# A minibinder against Stappiaceae heme oxygenase

The binder covers a mostly helical surface of heme oxygenase from Stappiaceae, where leucines and aromatic rings lie among charged side chains. The starting design, 93 residues long, meets it with three helices and a loop. Every structure and effect described here is predicted, and none rests on a binding measurement.

Target sequence: MDDPHGRLTWFLAAQRSGLAAIFQSRASEACVLSGTVVDDLVRRLDQDLLSAGAVAVEVAPAGPLEPLAIDYLVLGSRLGTQALRLRLFSGDRADEIPAYFRAPALPQLWRAHCLALEAIAPGSARADRILENVKTGFALFAHAAAAQKT

Starting binder: DDDEEKIKKLAKKAKKFLKELAKEFKENGDEDAAEEVESQIEFIEDNNFGVNSDEPLSLRAQIQLAYLLFNLRRFEDGDDDFFFFNPFDFDDD

The predicted pose of the binder on its target:
Amino acid sequence: MDDPHGRLTWFLAAQRSGLAAIFQSRASEACVLSGTVVDDLVRRLDQDLLSAGAVAVEVAPAGPLEPLAIDYLVLGSRLGTQALRLRLFSGDRADEIPAYFRAPALPQLWRAHCLALEAIAPGSARADRILENVKTGFALFAHAAAAQKT
Amino acid sequence: DDDEEKIKKLAKKAKKFLKELAKEFKENGDEDAAEEVESQIEFIEDNNFGVNSDEPLSLRAQIQLAYLLFNLRRFEDGDDDFFFFNPFDFDDD
């Protein structure tokens, strides 16, 4: 990957497509801890892609995913995004940083999510379903990223 | 058994990367991010990902292991474009 600008635009499009597909995979009435976070991130990504003159390629959602699996996929990405911001934009003014990278890391929400996971008995049917749903989400993000390179 | 050795190697790389990241956050004055990275390091060290343990893994540990295995397979297949919260970028010098 020798083109940092093309790589950044591809990354943002992949995140937009993947987050939308993950969130669309929730049951229609499911309450997720990360719902407002997804909403905010998608708005930021739409703004960034518009500024870059790019459009994310949509991918189909998975079947219904457990709320805790969706929360892991959304909230688990925030620290890594903060790390990327530090490495890519450490000398830049705020208005030069893509809005996606200006979203907060939300460590308190992540800690709350981790406690919820730890309360679920290992090996229970619910735990197994959440684990399988998270793996499905990883594959869905990878699929979304591949779709942006066509 | 062969996967167990790869998990150990990947876990060591992840810890090394996270230790460097925590240092960078501290140097940049971002103490909240540094604390969360340090918490993640402690989680990896406390869980050992089932290696040499007969105790069942917590759901959180199973998910983290699944994440590492997912990244390992993509990395070994030459997919350097892994993008999902990429704290494990192995392309730095």

Each variant is made from, and compared with, the incumbent, the best design so far. Residues belong to the binder unless marked as the target's.

1. In p.Arg74Leu + p.Asp81Glu, the original Arg74 grazes target Ala142, while Asp81 touches target Trp10 and forms a salt bridge with target Lys149. The change seems to do nothing for predicted binding, so the incumbent stays. Leu74 finds no stable partner and Glu81 only brushes the tryptophan, suggesting that the bridge is dispensable.

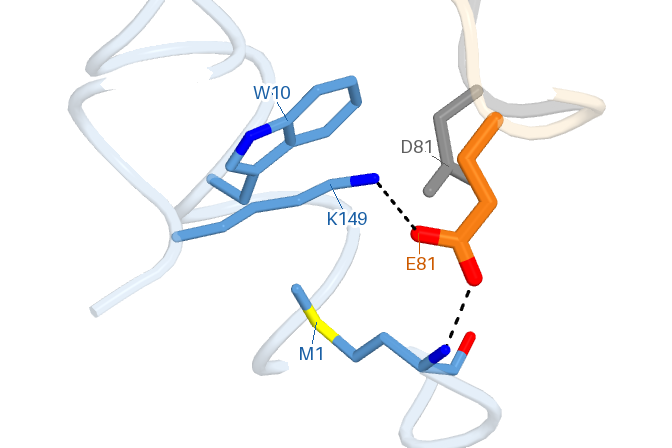
The p.Asp81Glu mutation, with the old side chain gray, the new one orange, and target residues including Trp10 and Lys149 blue. Each close-up shows one of several predicted models, with close polar atoms joined by dashes; a bond that most other predictions lack is treated as absent in the text.

2. Before p.Glu36Met + p.Gln62Glu, Glu36 touches target Leu79, hydrogen-bonds to target Trp110 and pairs with target Arg111; Gln62 touches target Leu131. According to the prediction, the mutations improve the binder's hold, and both are kept. Met36 lies against target Ala105, Pro107 and Trp110, while Glu35 takes over the salt bridge. Glu62 retains the leucine contact but sits near the like-charged target Asp128. Removing a carboxylate from a largely nonpolar patch may explain the gain, though neither mutation is tested alone.

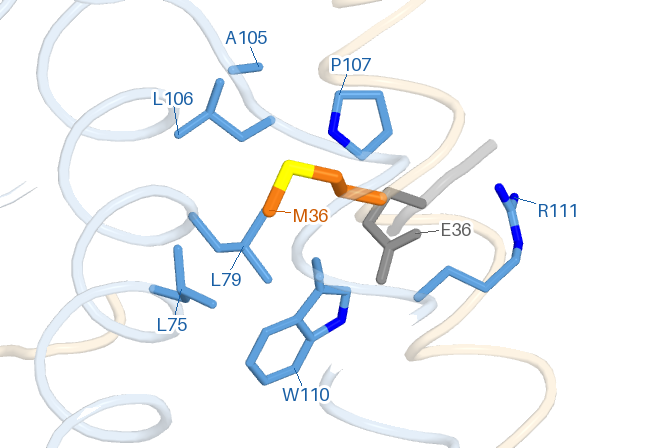
The p.Glu36Met mutation among target Leu79, Ala105, Pro107, Trp110 and Arg111.

3. Variant p.Arg60Tyr + p.Phe85Tyr replaces an arginine that touches target Cys114 and Leu117 and pairs with target Glu118, plus a loop phenylalanine without lasting contacts. If these mutations are made, binding is expected to worsen. Tyr60 meets target Trp110 and Leu117, and Tyr85 meets target Gly80, but this probably cannot repay the lost salt bridge.

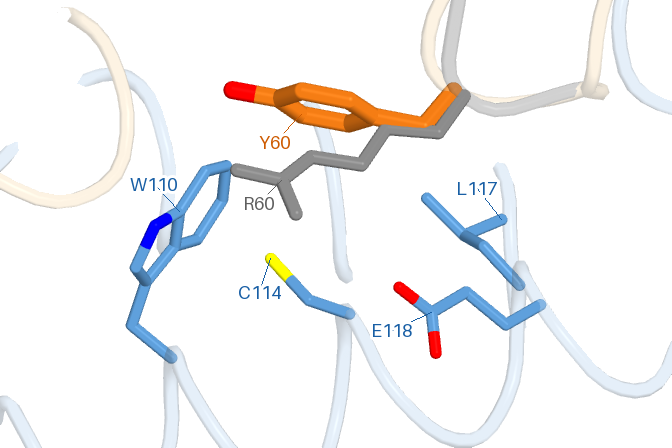
The p.Arg60Tyr mutation with target Trp110, Cys114, Leu117 and Glu118.

4. In p.Leu59Phe + p.Phe82Ala, Leu59 starts among target Leu117, Ile120, Ala127, Ile130 and Leu131, and Phe82 against target Phe141. Of the two designs, the incumbent is the better predicted binder. Phe59 loses target Leu131, Ala82 has no stable partner, and the binder shifts. The ring may fit the leucine's site poorly, or the lost loop contact may matter.

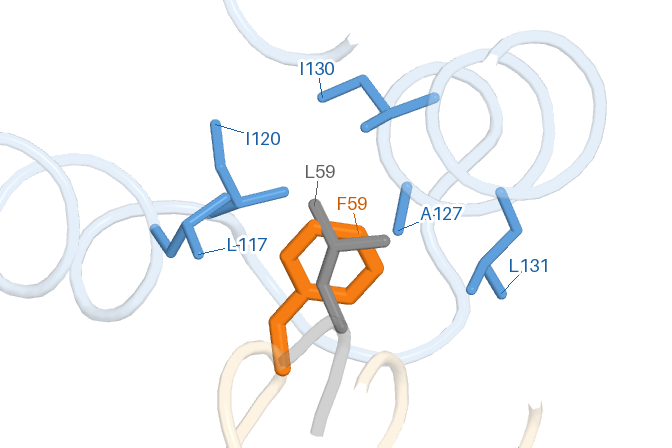
The p.Leu59Phe mutation among target Leu117, Ile120, Ala127, Ile130 and Leu131.

5. Variant p.Val37Ala + p.Phe84Leu shrinks Val37, which rests on target Leu79, and Phe84, which contacts target Ser77, Phe138 and Phe141. The change seems to help predicted binding, and this variant becomes the incumbent. Ala37 only grazes target Leu79, and Leu84 meets target Phe11. Phe25 now reaches target Leu79 and Ala83, and Asn28 target Leu86, so less bulk at position 37 may let the first helix settle closer.

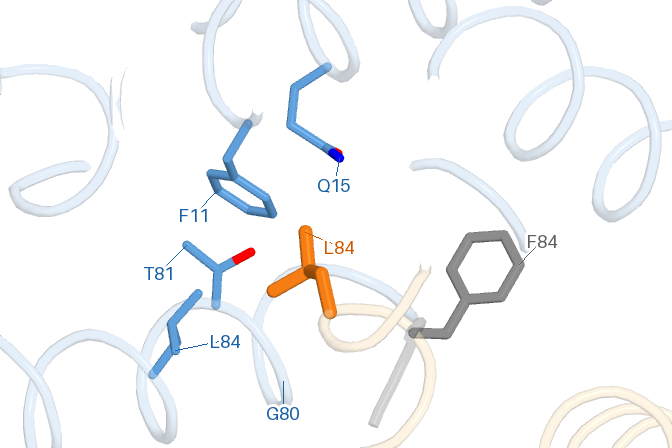
The p.Phe84Leu mutation near target Phe11 and Gly80, with the old binder overlaid on the new pose.

6. Before p.Ala66His + p.Leu84Phe, Ala66 touches target Lys135 and Leu84 touches target Phe11. According to the prediction, the binder holds on no better or worse, and the incumbent stays. His66 adds target Phe138, while Phe84 makes no lasting contact. Tolerance of the restored phenylalanine hints that position 37 mattered more in variant 5.

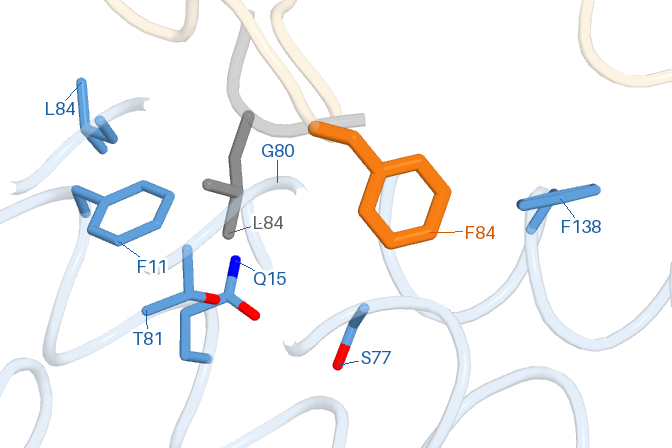
The p.Leu84Phe mutation with target Phe11, Ser77 and Phe138.

7. Variant p.Ala66Ile + p.Asp81Glu alters the alanine beside target Lys135 and the aspartate engaging target Trp10 and Lys149. With these mutations, the binder is expected to bind about equally well, and neither is kept. Ile66 adds target Leu131, Glu81 disengages, and the binder shifts. Contacts gained and lost may roughly cancel.

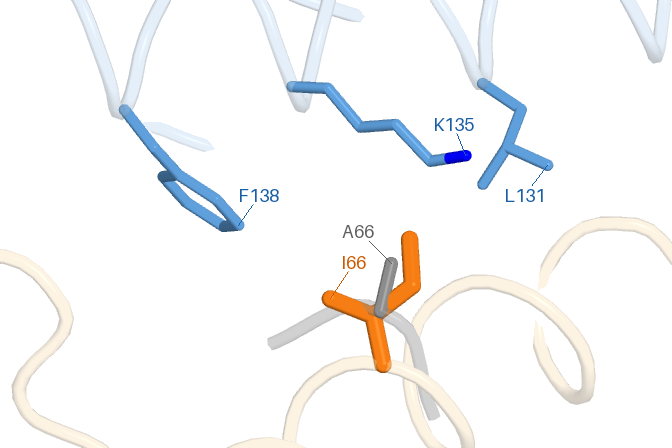
The p.Ala66Ile mutation beside target Leu131, Lys135 and Phe138.

8. In p.Asp30Glu + p.Glu62Tyr, the outgoing Asp30 hydrogen-bonds to target Gln82, and Glu62 touches target Leu131 near target Asp128. Between incumbent and variant, predicted binding favors the incumbent. Tyr62 keeps the leucine contact without the charge conflict, but Glu30 only skims target Gln82 and Arg85. The longer acid may be poorly placed for the hydrogen bond.

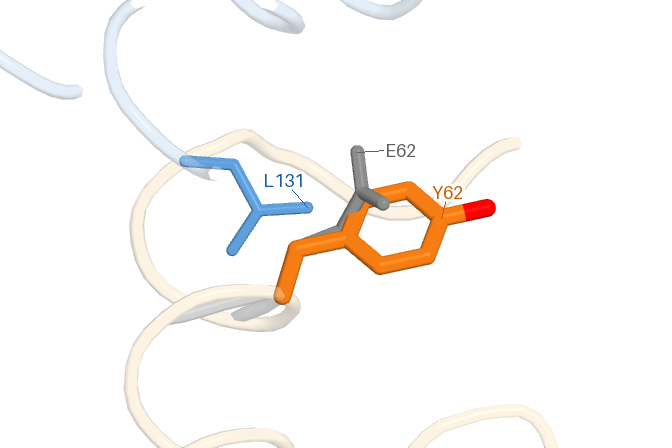
The p.Glu62Tyr mutation beside target Leu131.

9. Variant p.Tyr67Gln + p.Phe70Tyr changes two third-helix rings that lean on target Phe138. The change seems to help in the model, and both mutations carry forward. Each new residue keeps that contact and adds a hydrogen bond, Gln67 to target Tyr72 and Tyr70 to the backbone of target Phe138. These bonds plausibly anchor the helix, though their contributions cannot be separated.

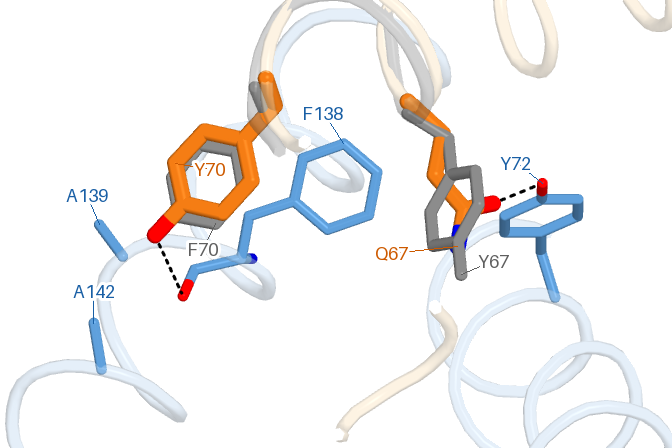
The p.Tyr67Gln + p.Phe70Tyr mutations with target Tyr72, Phe138, Ala139 and Ala142.

10. Before p.Met36Phe + p.Asp91Arg, Met36 contacts target Leu79, Ala105, Pro107 and Trp110, while Asp91 has no stable partner. According to the prediction, the binder's hold is about unchanged, so the incumbent remains. Phe36 covers the same patch and Arg91 stays unengaged, suggesting that a ring adds little over methionine.

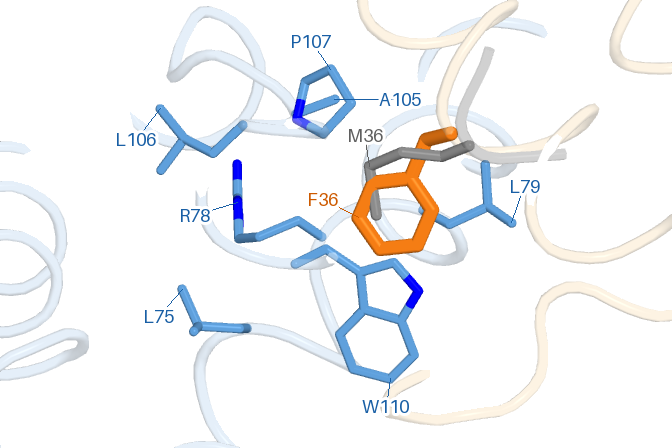
The p.Met36Phe mutation among target Leu79, Ala105, Pro107 and Trp110.

11. Variant p.Glu35Phe + p.Met36Arg replaces Glu35, which touches target Pro107 and pairs with target Arg111, and Met36 on its patch around target Trp110. If both are made, computed binding stays about level, and neither is adopted. Phe35 keeps only the proline contact. Arg36 lies on the tryptophan and hydrogen-bonds to the backbone of target Leu75 and Ala105, perhaps offsetting the lost bridge.

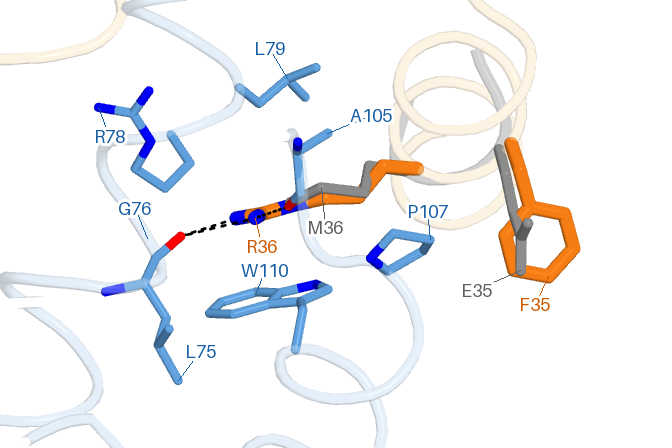
The p.Glu35Phe + p.Met36Arg mutations with target Leu75, Ala105, Pro107 and Trp110.

12. In p.Ala37Lys + p.Tyr70Gln, Ala37 begins against target Leu79 and Tyr70 bonded to the backbone of target Phe138. Of the two designs, the incumbent is by far the better predicted binder. Lys37 hydrogen-bonds to the leucine's backbone, but Phe25 and Asn28 lose contacts, and Gln70 touches target Phe138 without the hydrogen bond. Crowding at 37 and the missing bond may both contribute.

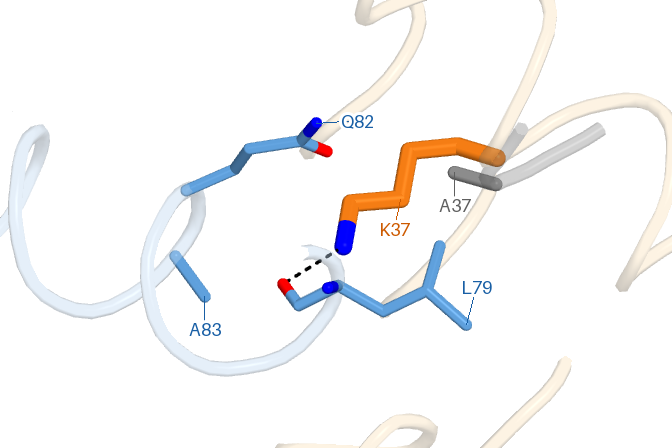
The p.Ala37Lys mutation near target Leu79, Gln82 and Ala83.

13. Variant p.Gln40Leu + p.Tyr70Leu replaces side chains that hydrogen-bond to target Trp110 and the backbone of target Phe138, respectively. The change seems to hurt predicted binding. Leu40 merely brushes target Leu79, Leu70 still touches target Phe138, and the binder shifts. The likely reason is that leucine side chains can supply neither bond.

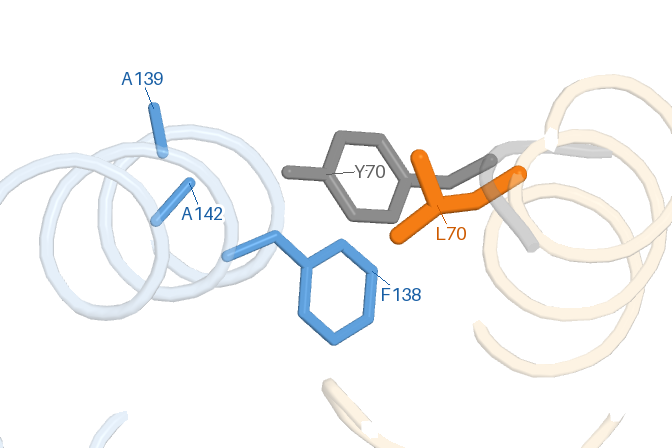
The p.Tyr70Leu mutation beside target Phe138, Ala139 and Ala142.

14. Before p.Arg60Gly + p.Phe83Tyr, Arg60 lies along target Cys114 and Leu117 and pairs with target Glu118, while Phe83 grazes target Phe11. According to the prediction, the mutations weaken the binder's hold. Gly60 scarcely reaches target Leu117, and Tyr83 has no lasting partner. As in variant 3, the lost salt bridge is a plausible cause, and glycine may also loosen the helix.

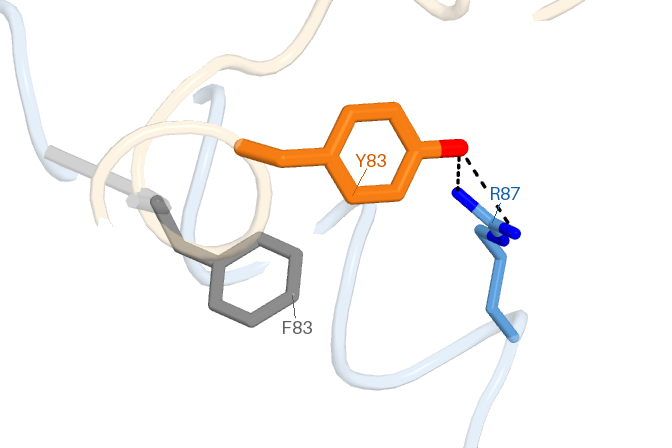
The p.Phe83Tyr mutation with target Arg87, the old binder overlaid on the new pose.

15. Variant p.Met36Phe + p.Phe85Ala changes the methionine on the target Trp110 patch and a loop ring touching target Gly80. With both made, the binder is expected to bind about as well, leaving the incumbent in place. Phe36 again preserves methionine's contacts, while Ala85 only skims target Gly76 and Gly80, so the loop ring appears to contribute little.

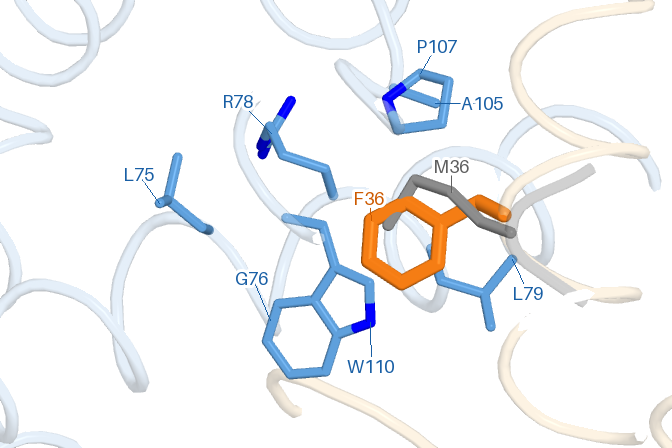
The p.Met36Phe mutation with target Leu79, Ala105, Pro107 and Trp110.

16. In p.Ala37Val + p.Phe43Leu, Ala37 starts against target Leu79, and Phe43 has no consistent target contact. Between the two designs, predicted binding strongly favors the incumbent. Val37 still touches the leucine and Leu43 stays unengaged, but Phe25 loses target Leu79, and Asp30 and Gln40 lose their hydrogen bonds. Bulk at 37 may again be responsible, although Leu43 could disturb the binder's own fold.

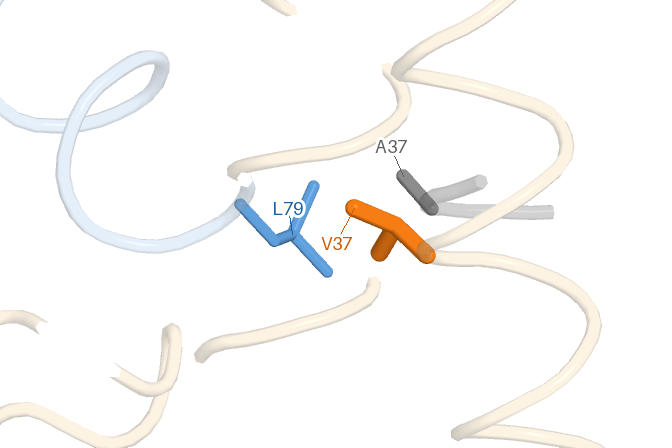
The p.Ala37Val mutation beside target Leu79.

The best design overall is variant 9, carrying p.Glu36Met + p.Val37Ala + p.Gln62Glu + p.Tyr67Gln + p.Phe70Tyr + p.Phe84Leu. It is predicted to bind far better than the start, and its interface is modelled with confidence.

Final binder: DDDEEKIKKLAKKAKKFLKELAKEFKENGDEDAAEMAESQIEFIEDNNFGVNSDEPLSLRAEIQLAQLLYNLRRFEDGDDDFFLFNPFDFDDD

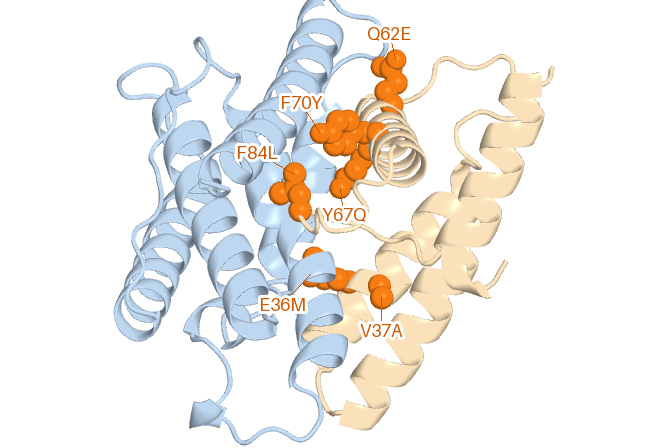
The whole final complex, with the target pale blue, the binder pale orange, and side chains that differ from the start as orange spheres.

On the binder's second helix, the predictions favor a small residue, alanine, at 37 against target Leu79, apparently leaving room for Phe25 of the first helix. Position 36 suits a sizeable side chain over target Trp110: methionine, phenylalanine or, alongside Phe35, arginine. Nearby, Asp30 and Gln40 supply hydrogen bonds to target Gln82 and Trp110.

On the third helix, they favor aliphatic Leu59 and Ile63 around target Leu117, a positive Arg60 opposite target Glu118, and hydrogen-bonding Gln67 and Tyr70 at target Tyr72 and Phe138. Position 66 and loop positions 81, 84 and 85 look tolerant. Because the mutations come in pairs, these assignments are inferences, but the predictions argue against enlarging residue 37, placing a ring at 59, removing Arg60, or giving up the hydrogen bonds at 30, 40 and 70.